Review of a minibinder against Enterococcus coproporphyrinogen III oxidase

The surface this binder covered on Enterococcus coproporphyrinogen III oxidase was made mostly of loops, rich in tyrosine and isoleucine, together with both ends of the target chain. The binder, an 86-residue miniprotein, lay against it with its first two helices. All structures and changes in binding described here were predicted by computer, and none was measured at the bench.

Target sequence: MPKHDFTIVPHSEKLTYKDVELKDAVSVDDALILYLLDSLQWVESSWNDIFKKNIGINYYGVTFFVGEEITHLKSILESWVSLFKNAPNEFTMQKAIYPEEPFFKENILKELLSVIKLCDTALLENNVLVHYGI

Starting binder: MRNLNEQERARLKIYLKSLKYHYSEVKKNGEPDDRAVEQARYAIAAAYGKTYEEAAEEYPADSEGDYEEFLEDVAEVIKEIEEILA

Modelled complex:
Amino acid sequence: MPKHDFTIVPHSEKLTYKDVELKDAVSVDDALILYLLDSLQWVESSWNDIFKKNIGINYYGVTFFVGEEITHLKSILESWVSLFKNAPNEFTMQKAIYPEEPFFKENILKELLSVIKLCDTALLENNVLVHYGI
Amino acid sequence: MRNLNEQERARLKIYLKSLKYHYSEVKKNGEPDDRAVEQARYAIAAAYGKTYEEAAEEYPADSEGDYEEFLEDVAEVIKEIEEILA
């Protein structure tokens, strides 16, 4: 299954997708991103270029989140953590493109909490949170 | 040639779109891309009902090779997948 990668890069006025290196990135399964996708479209962002403002994630490309955009993303991910704490240890999606892939609660929580930690670090350091699509 | 169900076709269409995006970016930037290699393998695996590891054996190209040969290899994968989805 393809994975989305999240990382942090230094803030730059001319930051583009070409400046992104995935060293020490946190990976999130595509199945989980697709499950959250509608809520991820609520967050303002930039696609491929820090000046190209958009909404939500660039599923096939690079997404940048800065300042309050990171705070908003973090709040959405925290809400999902709270919801998934109520989930069974293992469950499936009826209409997913990965019908053979069960969700494991422990893995979902680990992936979401890892991205939340990156959000906190990016806010503390005044840097850019990066999503690298499939 | 096996028949793809609706979910398999939907997945393959997503992987094809991903692969085309990376192909276009590699061609624009003039350098190979690890994402393009990974997506080619995922697309091959999805198209033929194989594991990623089996697809990697059949498509062993890497992003550190010859740029023009890399683009030709990915373009061939794109064409093959488009024919399956046609």
């Amino acid at each position: 299954m393809p994975k989305h990668d999240f990382t942090i890069v230094p803030h730059s006025e001319k930051l583009t997708y070409k400046d992104v290196e995935l060293k020490d990135a946190v990976s999130v399964d595509d199945a989980l991103i697709l499950y959250l996708l509608d809520s991820l479209q609520w967050v303002e962002s930039s696609w491929n270029d820090i000046f190209k403002k958009n909404i939500g994630i660039n599923y096939y490309g690079v997404t940048f989140f800065v300042g309050e955009e990171i705070t908003h993303l973090k709040s959405i991910l925290e809400s999902w953590v709270s919801l998934f704490k109520n989930a069974p240890n293992e469950f499936t999606m009826q209409k997913a493109i990965y019908p053979e892939e069960p969700f494991f609660k422990e893995n979902i929580l680990k992936e979401l909490l890892s991205v939340i930690k990156l959000c906190d670090t990016a806010l503390l350091e005044n840097n850019v949170l990066v999503h690298y699509g499939i | 040639m096996r028949n793809l169900n609706e979910q398999e076709r939907a997945r393959l269409k997503i992987y094809l779109k991903s692969l085309k995006y990376h192909y276009s970016e590699v061609k624009k930037n003039g350098e190979p891309d690890d994402r393009a290699v990974e997506q080619a393998r995922y697309a091959i695996a999805a198209a033929y009902g194989k594991t990623y590891e089996e697809a990697a054996e059949e498509y062993p190209a890497d992003s550190e090779g010859d740029y023009e040969e890399f683009l030709e290899d990915v373009a061939e994968v794109i064409k093959e997948i488009e024919e399956i989805l046609a």

At the start, the binder's first helix ran from the target's I97–E100 loop, past Y59 and Y60, to Y17 and K18. Its second helix lay along the target's termini, near M1, P2, D5 and Y132–I134. Each round applied swaps to the incumbent, the best design so far, and was judged against it. Swapped positions always belong to the binder.

Round 1 made K17→G and Y42→E, and predicted affinity fell. Glycine gave up the lysine's packing against target Y60. The tyrosine had rested on target M1 and P2 and hydrogen-bonded to the M1 backbone, whereas glutamate only grazed M1. Lost packing was a plausible cost in this setting, though neither swap was tested alone.

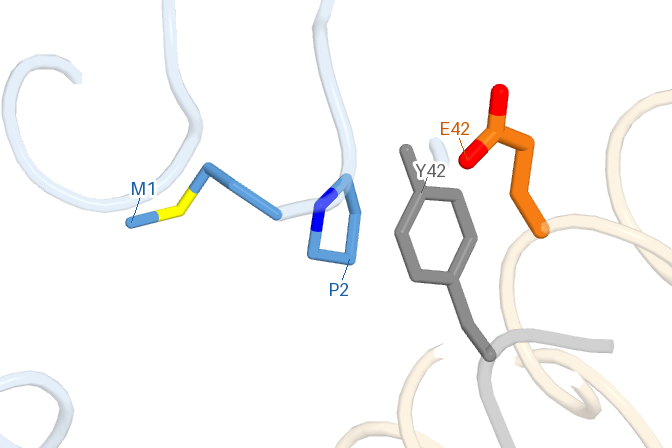
Y42→E beside target M1 and P2, with the old side chain gray, the new one orange and target residues blue. Only one of the repeated predictions is pictured each time, with dashes for its possible hydrogen bonds; the discussion ignores those that don't recur across predictions.

With I14→F and Q39→R in round 2, predicted affinity dropped sharply. Binder I14 had nestled against target Y59 and Y60, and Q39 against target I134. Both replacements were larger and may have crowded those sites, but the variant could not be placed reliably enough to tell.

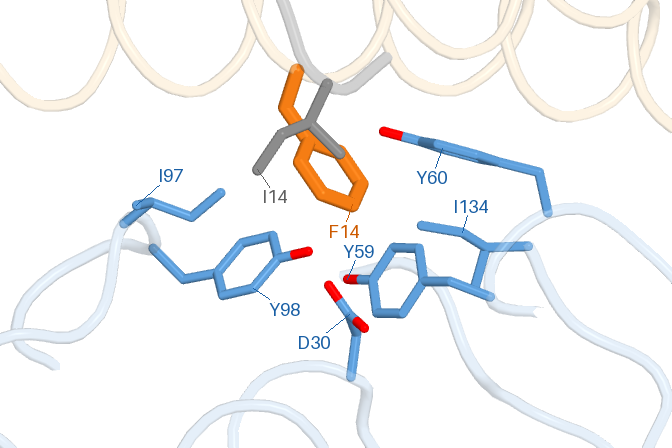
I14→F among target Y59, Y60, I97, Y98 and I134.

Round 3 paired A10→L with D33→E, and predicted affinity fell a long way. The original residues had only brushed target I97 and Y132, respectively. No dependable bound arrangement emerged, and such marginal contacts did not explain so large a loss.

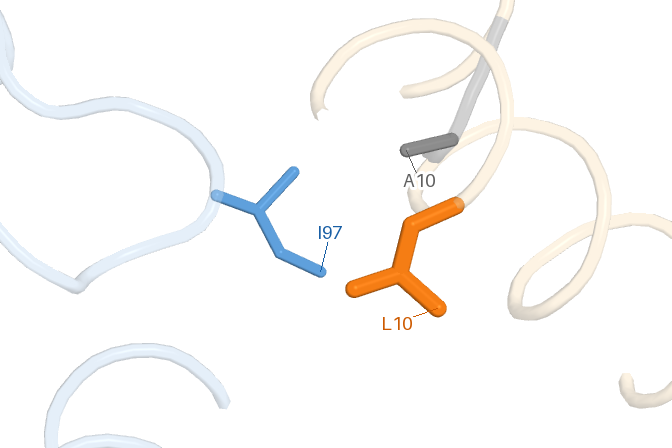
A10→L next to target I97.

Q7→N, R11→V and H22→L came together in round 4 and brought a steep fall in predicted affinity. Binder Q7 had lain on target P99. R11 had packed against target I97 and Y98, bonded to the I97 backbone and formed a salt bridge with E100, while H22 had bonded to the target's I134 backbone. Valine and leucine side chains cannot make such polar links, a possible reason the complex was left without a credible pose.

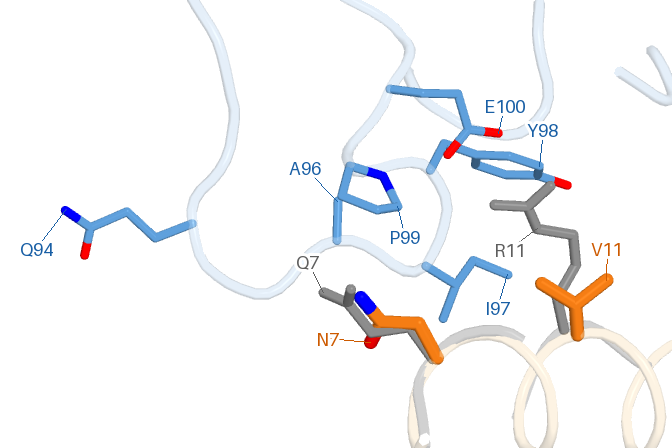
R11→V and Q7→N overlaid on the earlier pose, near target I97, Y98, P99 and E100.

Round 5 combined E25→D, Q39→K and Y42→E, and predicted affinity rose. Aspartate preserved the hydrogen bond and packing with target Y17. Lysine still lay against target I134, as glutamine had, but added a salt bridge to D5 and bonds to the backbones of K3 and G133, so its long, positive side chain linked the target's two ends. Glutamate now touched target P2 and bonded to the K3 backbone, unlike in round 1, suggesting that its value depended on its neighbours. Binder R11 and R35 lost their salt bridges, but the net gain made this the incumbent.

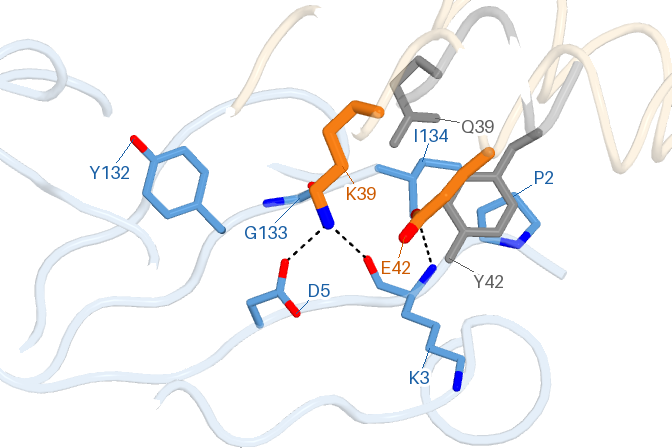
Q39→K and Y42→E with target P2, K3, D5 and Y132–I134, the old binder overlaid on the new pose.

After R11→Q and S18→V in round 6, predicted affinity was far lower. Glutamine shortened and neutralised the side chain that had lain across target I97 and Y98. Valine removed the hydroxyl from a serine tucked against target Y60 and I134 and bonded to the I134 backbone. Either might have mattered, but the binder's position was too uncertain to separate them.

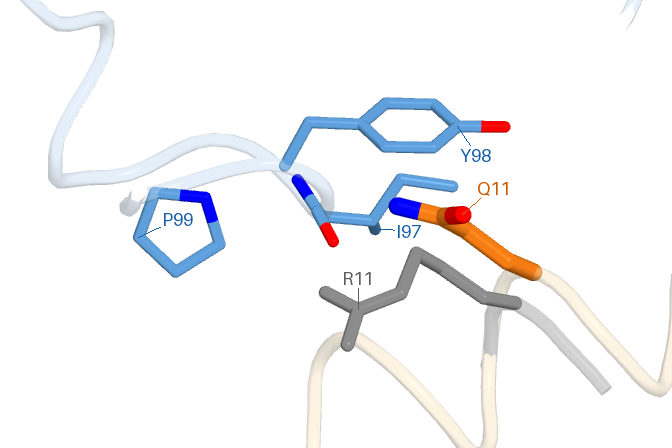
R11→Q overlaid on the earlier pose, beside target I97, Y98 and P99.

Round 7 tried Y15→A, K17→R and Y21→F, and predicted affinity fell heavily. Arginine leaned on target Y60 just as lysine had. Alanine, however, lost the tyrosine's packing with target P2 and its bond to Y98, and phenylalanine scarcely reached target Y60, where Y21 had covered both Y60 and G61. The two tyrosine swaps seemed the likelier causes.

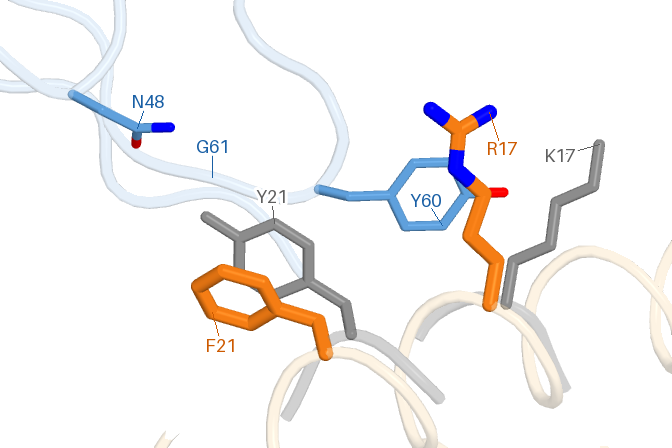
Y21→F and K17→R near target N48, Y60 and G61.

The swaps in round 8, R11→K and K39→R, lowered predicted affinity. Both conserved charge, yet lysine at 11 kept only the packing on target I97 and Y98, losing the backbone bond. Arginine at 39 stayed on target I134 but lost the links to K3, G133 and D5. Charge alone was apparently not enough.

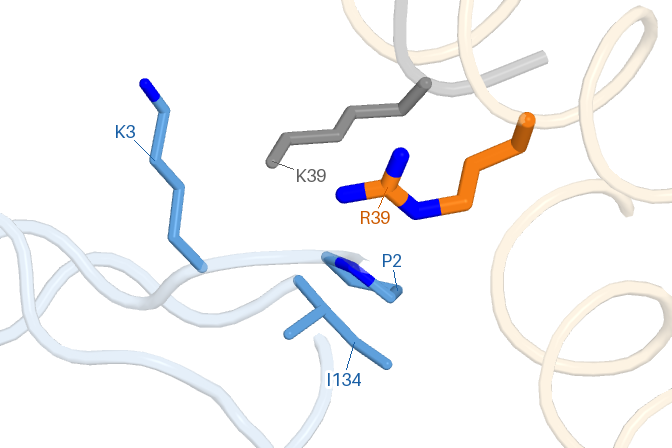
K39→R by target P2, K3 and I134, the old binder overlaid on the new pose.

Round 9 introduced S18→L and R35→Y, with a large fall in predicted affinity and no trustworthy model of the complex. Binder R35 had stretched over target Y17, L22 and Y132, which a rigid ring might do less well. Leucine, like valine before it, put a larger, nonpolar group where serine had bonded to the target's I134 backbone, hinting that this site needed something small and polar.

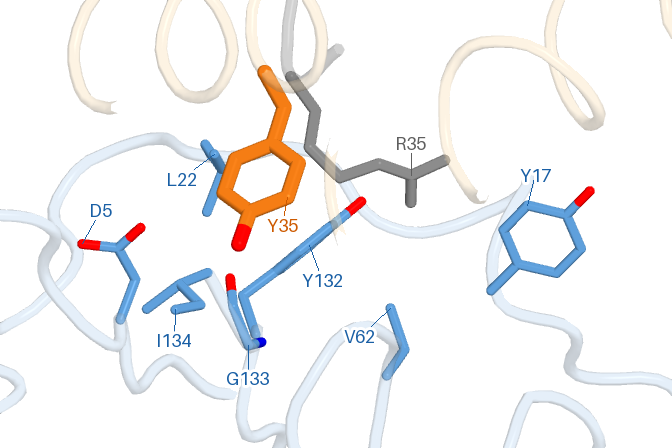
R35→Y overlaid on the earlier pose, among target D5, Y17, L22 and Y132.

For K17→G and E38→K in round 10, predicted affinity went up. Binder E38 had sat close to target D5, acid against acid, and lysine turned that repulsion into a salt bridge. Glycine again surrendered most contact with target Y60, although the backbone of binder I14 now bonded to that tyrosine. The charge reversal was the more persuasive explanation, since glycine had also featured in the round 1 loss. Both swaps passed into the new incumbent.

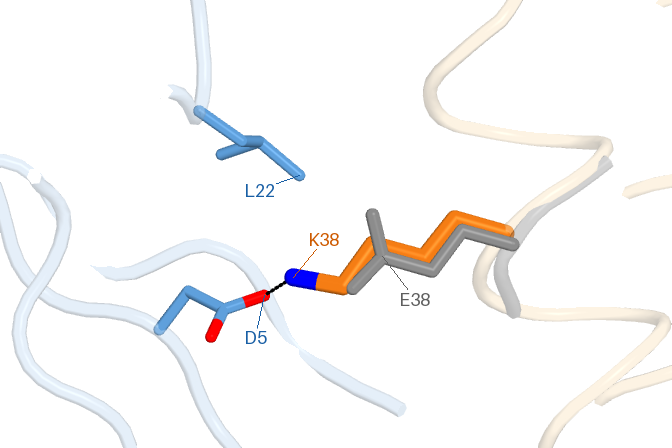
E38→K near target D5 and L22.

Round 11 made E31→K and L71→K, and predicted affinity declined. Neither position, one in a loop and one in the fourth helix, touched the target consistently before or after. Binder D25 and N29 lost their bonds to target Y17, so the effect may have been indirect.

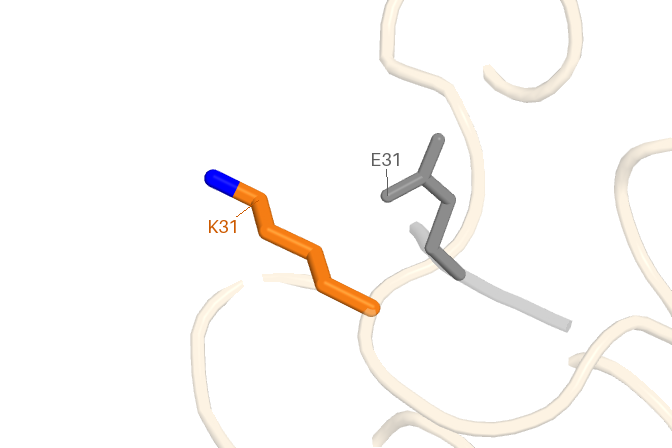
E31→K, the old binder overlaid on the new pose, with no target residue close enough to draw.

G17→P, N29→D and E42→Q made up round 12, in which predicted affinity plunged. Proline restored packing on target Y60, but it tends to distort helices. Aspartate lost the asparagine's bonds to target Y17 and K18, despite a charge that might have suited the lysine. Glutamine lost the bond to the target's K3 backbone. Any of these could have contributed.

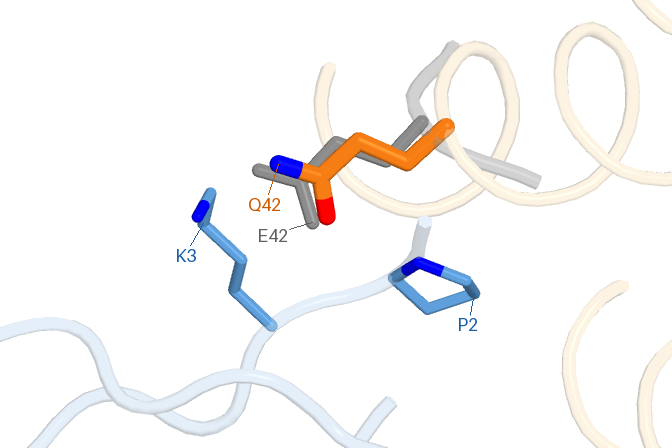
E42→Q beside target P2 and K3.

Round 13 brought A10→L and R35→F, and predicted affinity decreased. Leucine met target I97 as alanine had. Phenylalanine packed against target D5, E21, L22 and Y132, but could not replace the arginine's bonds to the backbones of Y17, K18 and V20. That stretch probably favored a hydrogen-bond donor with long reach.

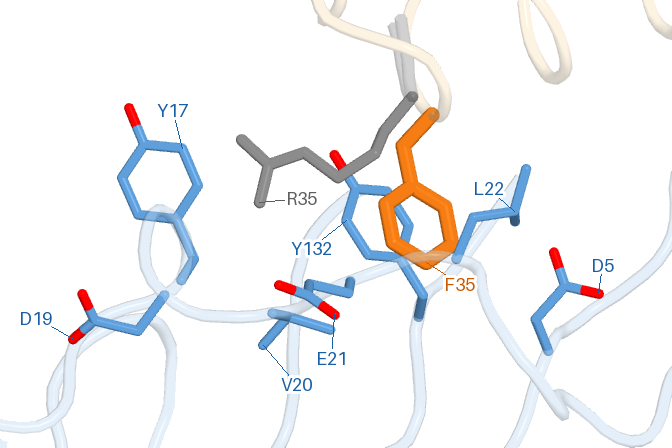
R35→F among target D5, Y17, V20, E21, L22 and Y132.

With A10→R and Y15→Q in round 14, predicted affinity climbed. Arginine maintained the contact with target I97. Glutamine traded the tyrosine's packing on target P2 for a hydrogen bond to Y98, a link that had lapsed in round 10, and binder I14 gained contact with target L34. The restored bond may have helped, though the swaps were not separated. This became the incumbent.

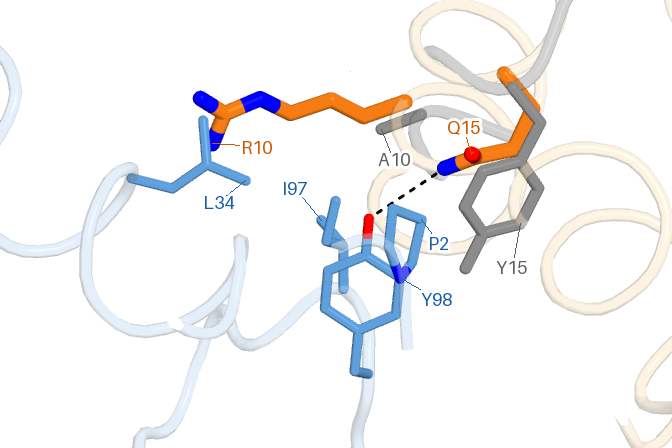
Y15→Q and A10→R with target P2, L34, I97 and Y98.

Round 15 tested N29→Y and K38→T, and predicted affinity fell. Tyrosine still bonded to target Y17 but merely packed against K18, to which asparagine had also bonded. Short, neutral threonine lost the salt bridge to target D5, consistent with a preference for positive charge at 38.

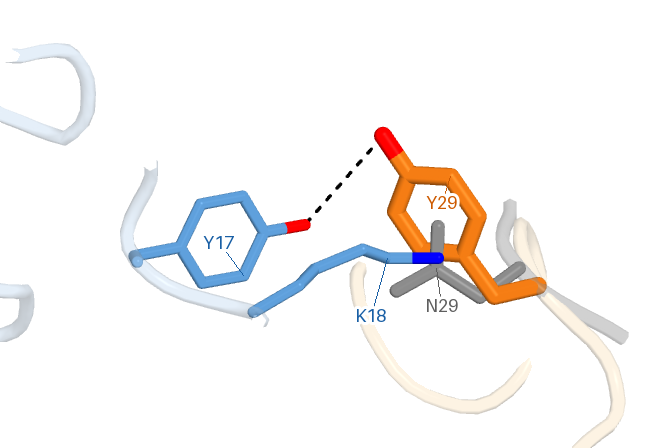
N29→Y beside target Y17 and K18.

R35→K and K39→R, in round 16, cut predicted affinity severely. This time arginine at 39 reproduced the lysine's contacts. Lysine at 35 remained on target L22 and Y132 but lost the backbone bonds to Y17 and V20, which arginine's forked tip seemed better suited to make. Binder K38 also lost its bridge to target D5, so the damage was not confined to one position.

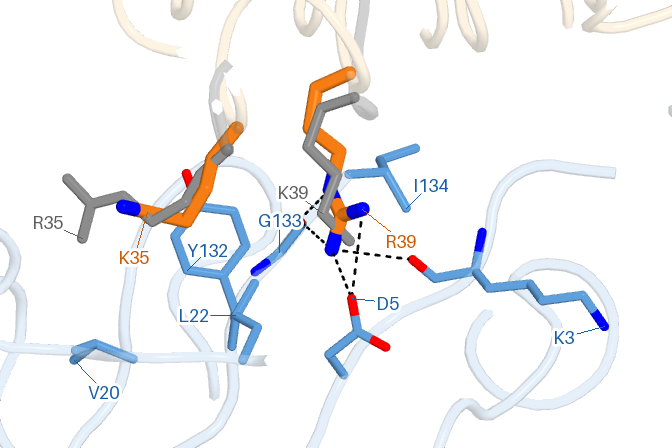
K39→R and R35→K near target K3, D5, V20, L22 and Y132–I134.

Round 17 applied R10→N, Q15→A and K39→G, and predicted affinity fell far below the incumbent's. Every side chain shrank. Asparagine hardly reached target I97, alanine lost the bond to target Y98, and glycine abandoned the whole network with target K3, D5 and Y132–I134. The glycine removed the most contact, though its share of the loss was unknown.

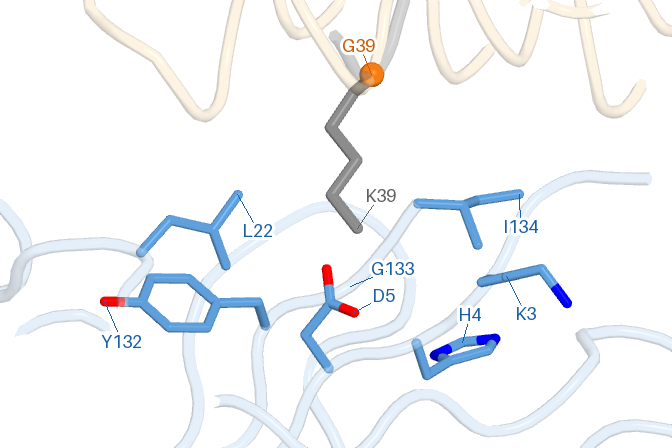
K39→G facing target K3, D5 and Y132–I134.

Y21→M and K39→E followed in round 18, and predicted affinity collapsed. Methionine replaced the flat ring that had covered target Y60 and G61, and glutamate put a negative charge where lysine had paired with target D5. Repulsion was a reasonable suspect, but no convincing pose was available to confirm it.

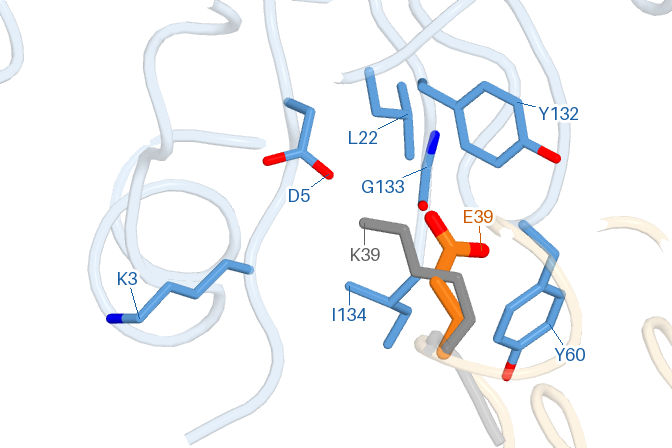
K39→E overlaid on the earlier pose, near target K3, D5 and Y132–I134.

Round 19 used R10→Y and D25→W, and predicted affinity dropped steeply. Tyrosine still touched target I97. Tryptophan packed on target Y17 without the aspartate's hydrogen bond, and nearby binder N29 lost its bonds to target Y17 and K18. The bulky ring may have disrupted that polar cluster.

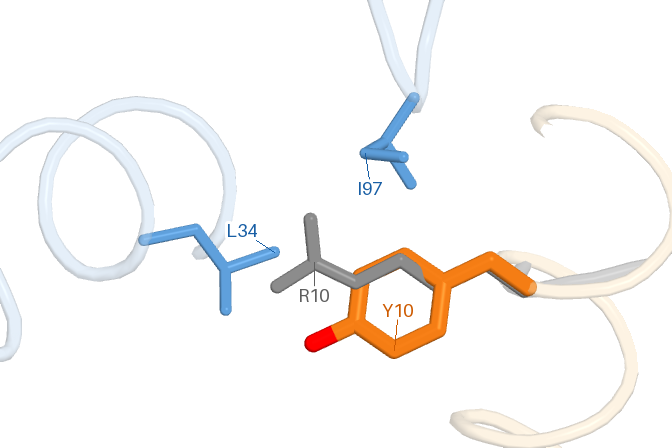
R10→Y beside target L34 and I97.

The best design was the round 14 incumbent, carrying A10→R, Y15→Q, K17→G, E25→D, E38→K, Q39→K and Y42→E. Its interface was modelled with confidence, and its predicted affinity was far above that of the start.

Final binder: MRNLNEQERRRLKIQLGSLKYHYSDVKKNGEPDDRAVKKAREAIAAAYGKTYEEAAEEYPADSEGDYEEFLEDVAEVIKEIEEILA

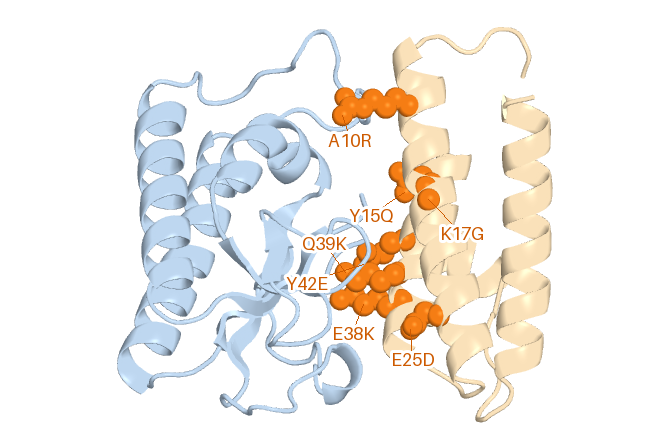
The final complex, with the target pale blue, the binder pale orange and side chains that differ from the start as orange spheres.

Because swaps always came in groups, the preferences at single positions remained inferences. On the second helix, the predictions favored lysines at 38 and 39 facing target D5, with the latter also reaching the backbone of both termini. They favored arginine at 35 for the target's Y17 and V20 backbone and, alongside K39, glutamate at 42 for the K3 backbone.

On the first helix, they favored R11 and I14 against the target's I97–Y98 and Y59–Y60 patches, a hydrogen-bonding side chain at 15 for Y98, small S18 and polar H22 at the I134 backbone, and Y21 over Y60 and G61. Compact, polar D25 and N29 suited target Y17 and K18, while the case for binder R10 and G17 was less clear. The changes to avoid, on these predictions, were acids near target D5, bulky or nonpolar replacements for hydrogen-bonding residues, and exchanges of lysine and arginine at 11, 35 or 39 on the strength of charge alone.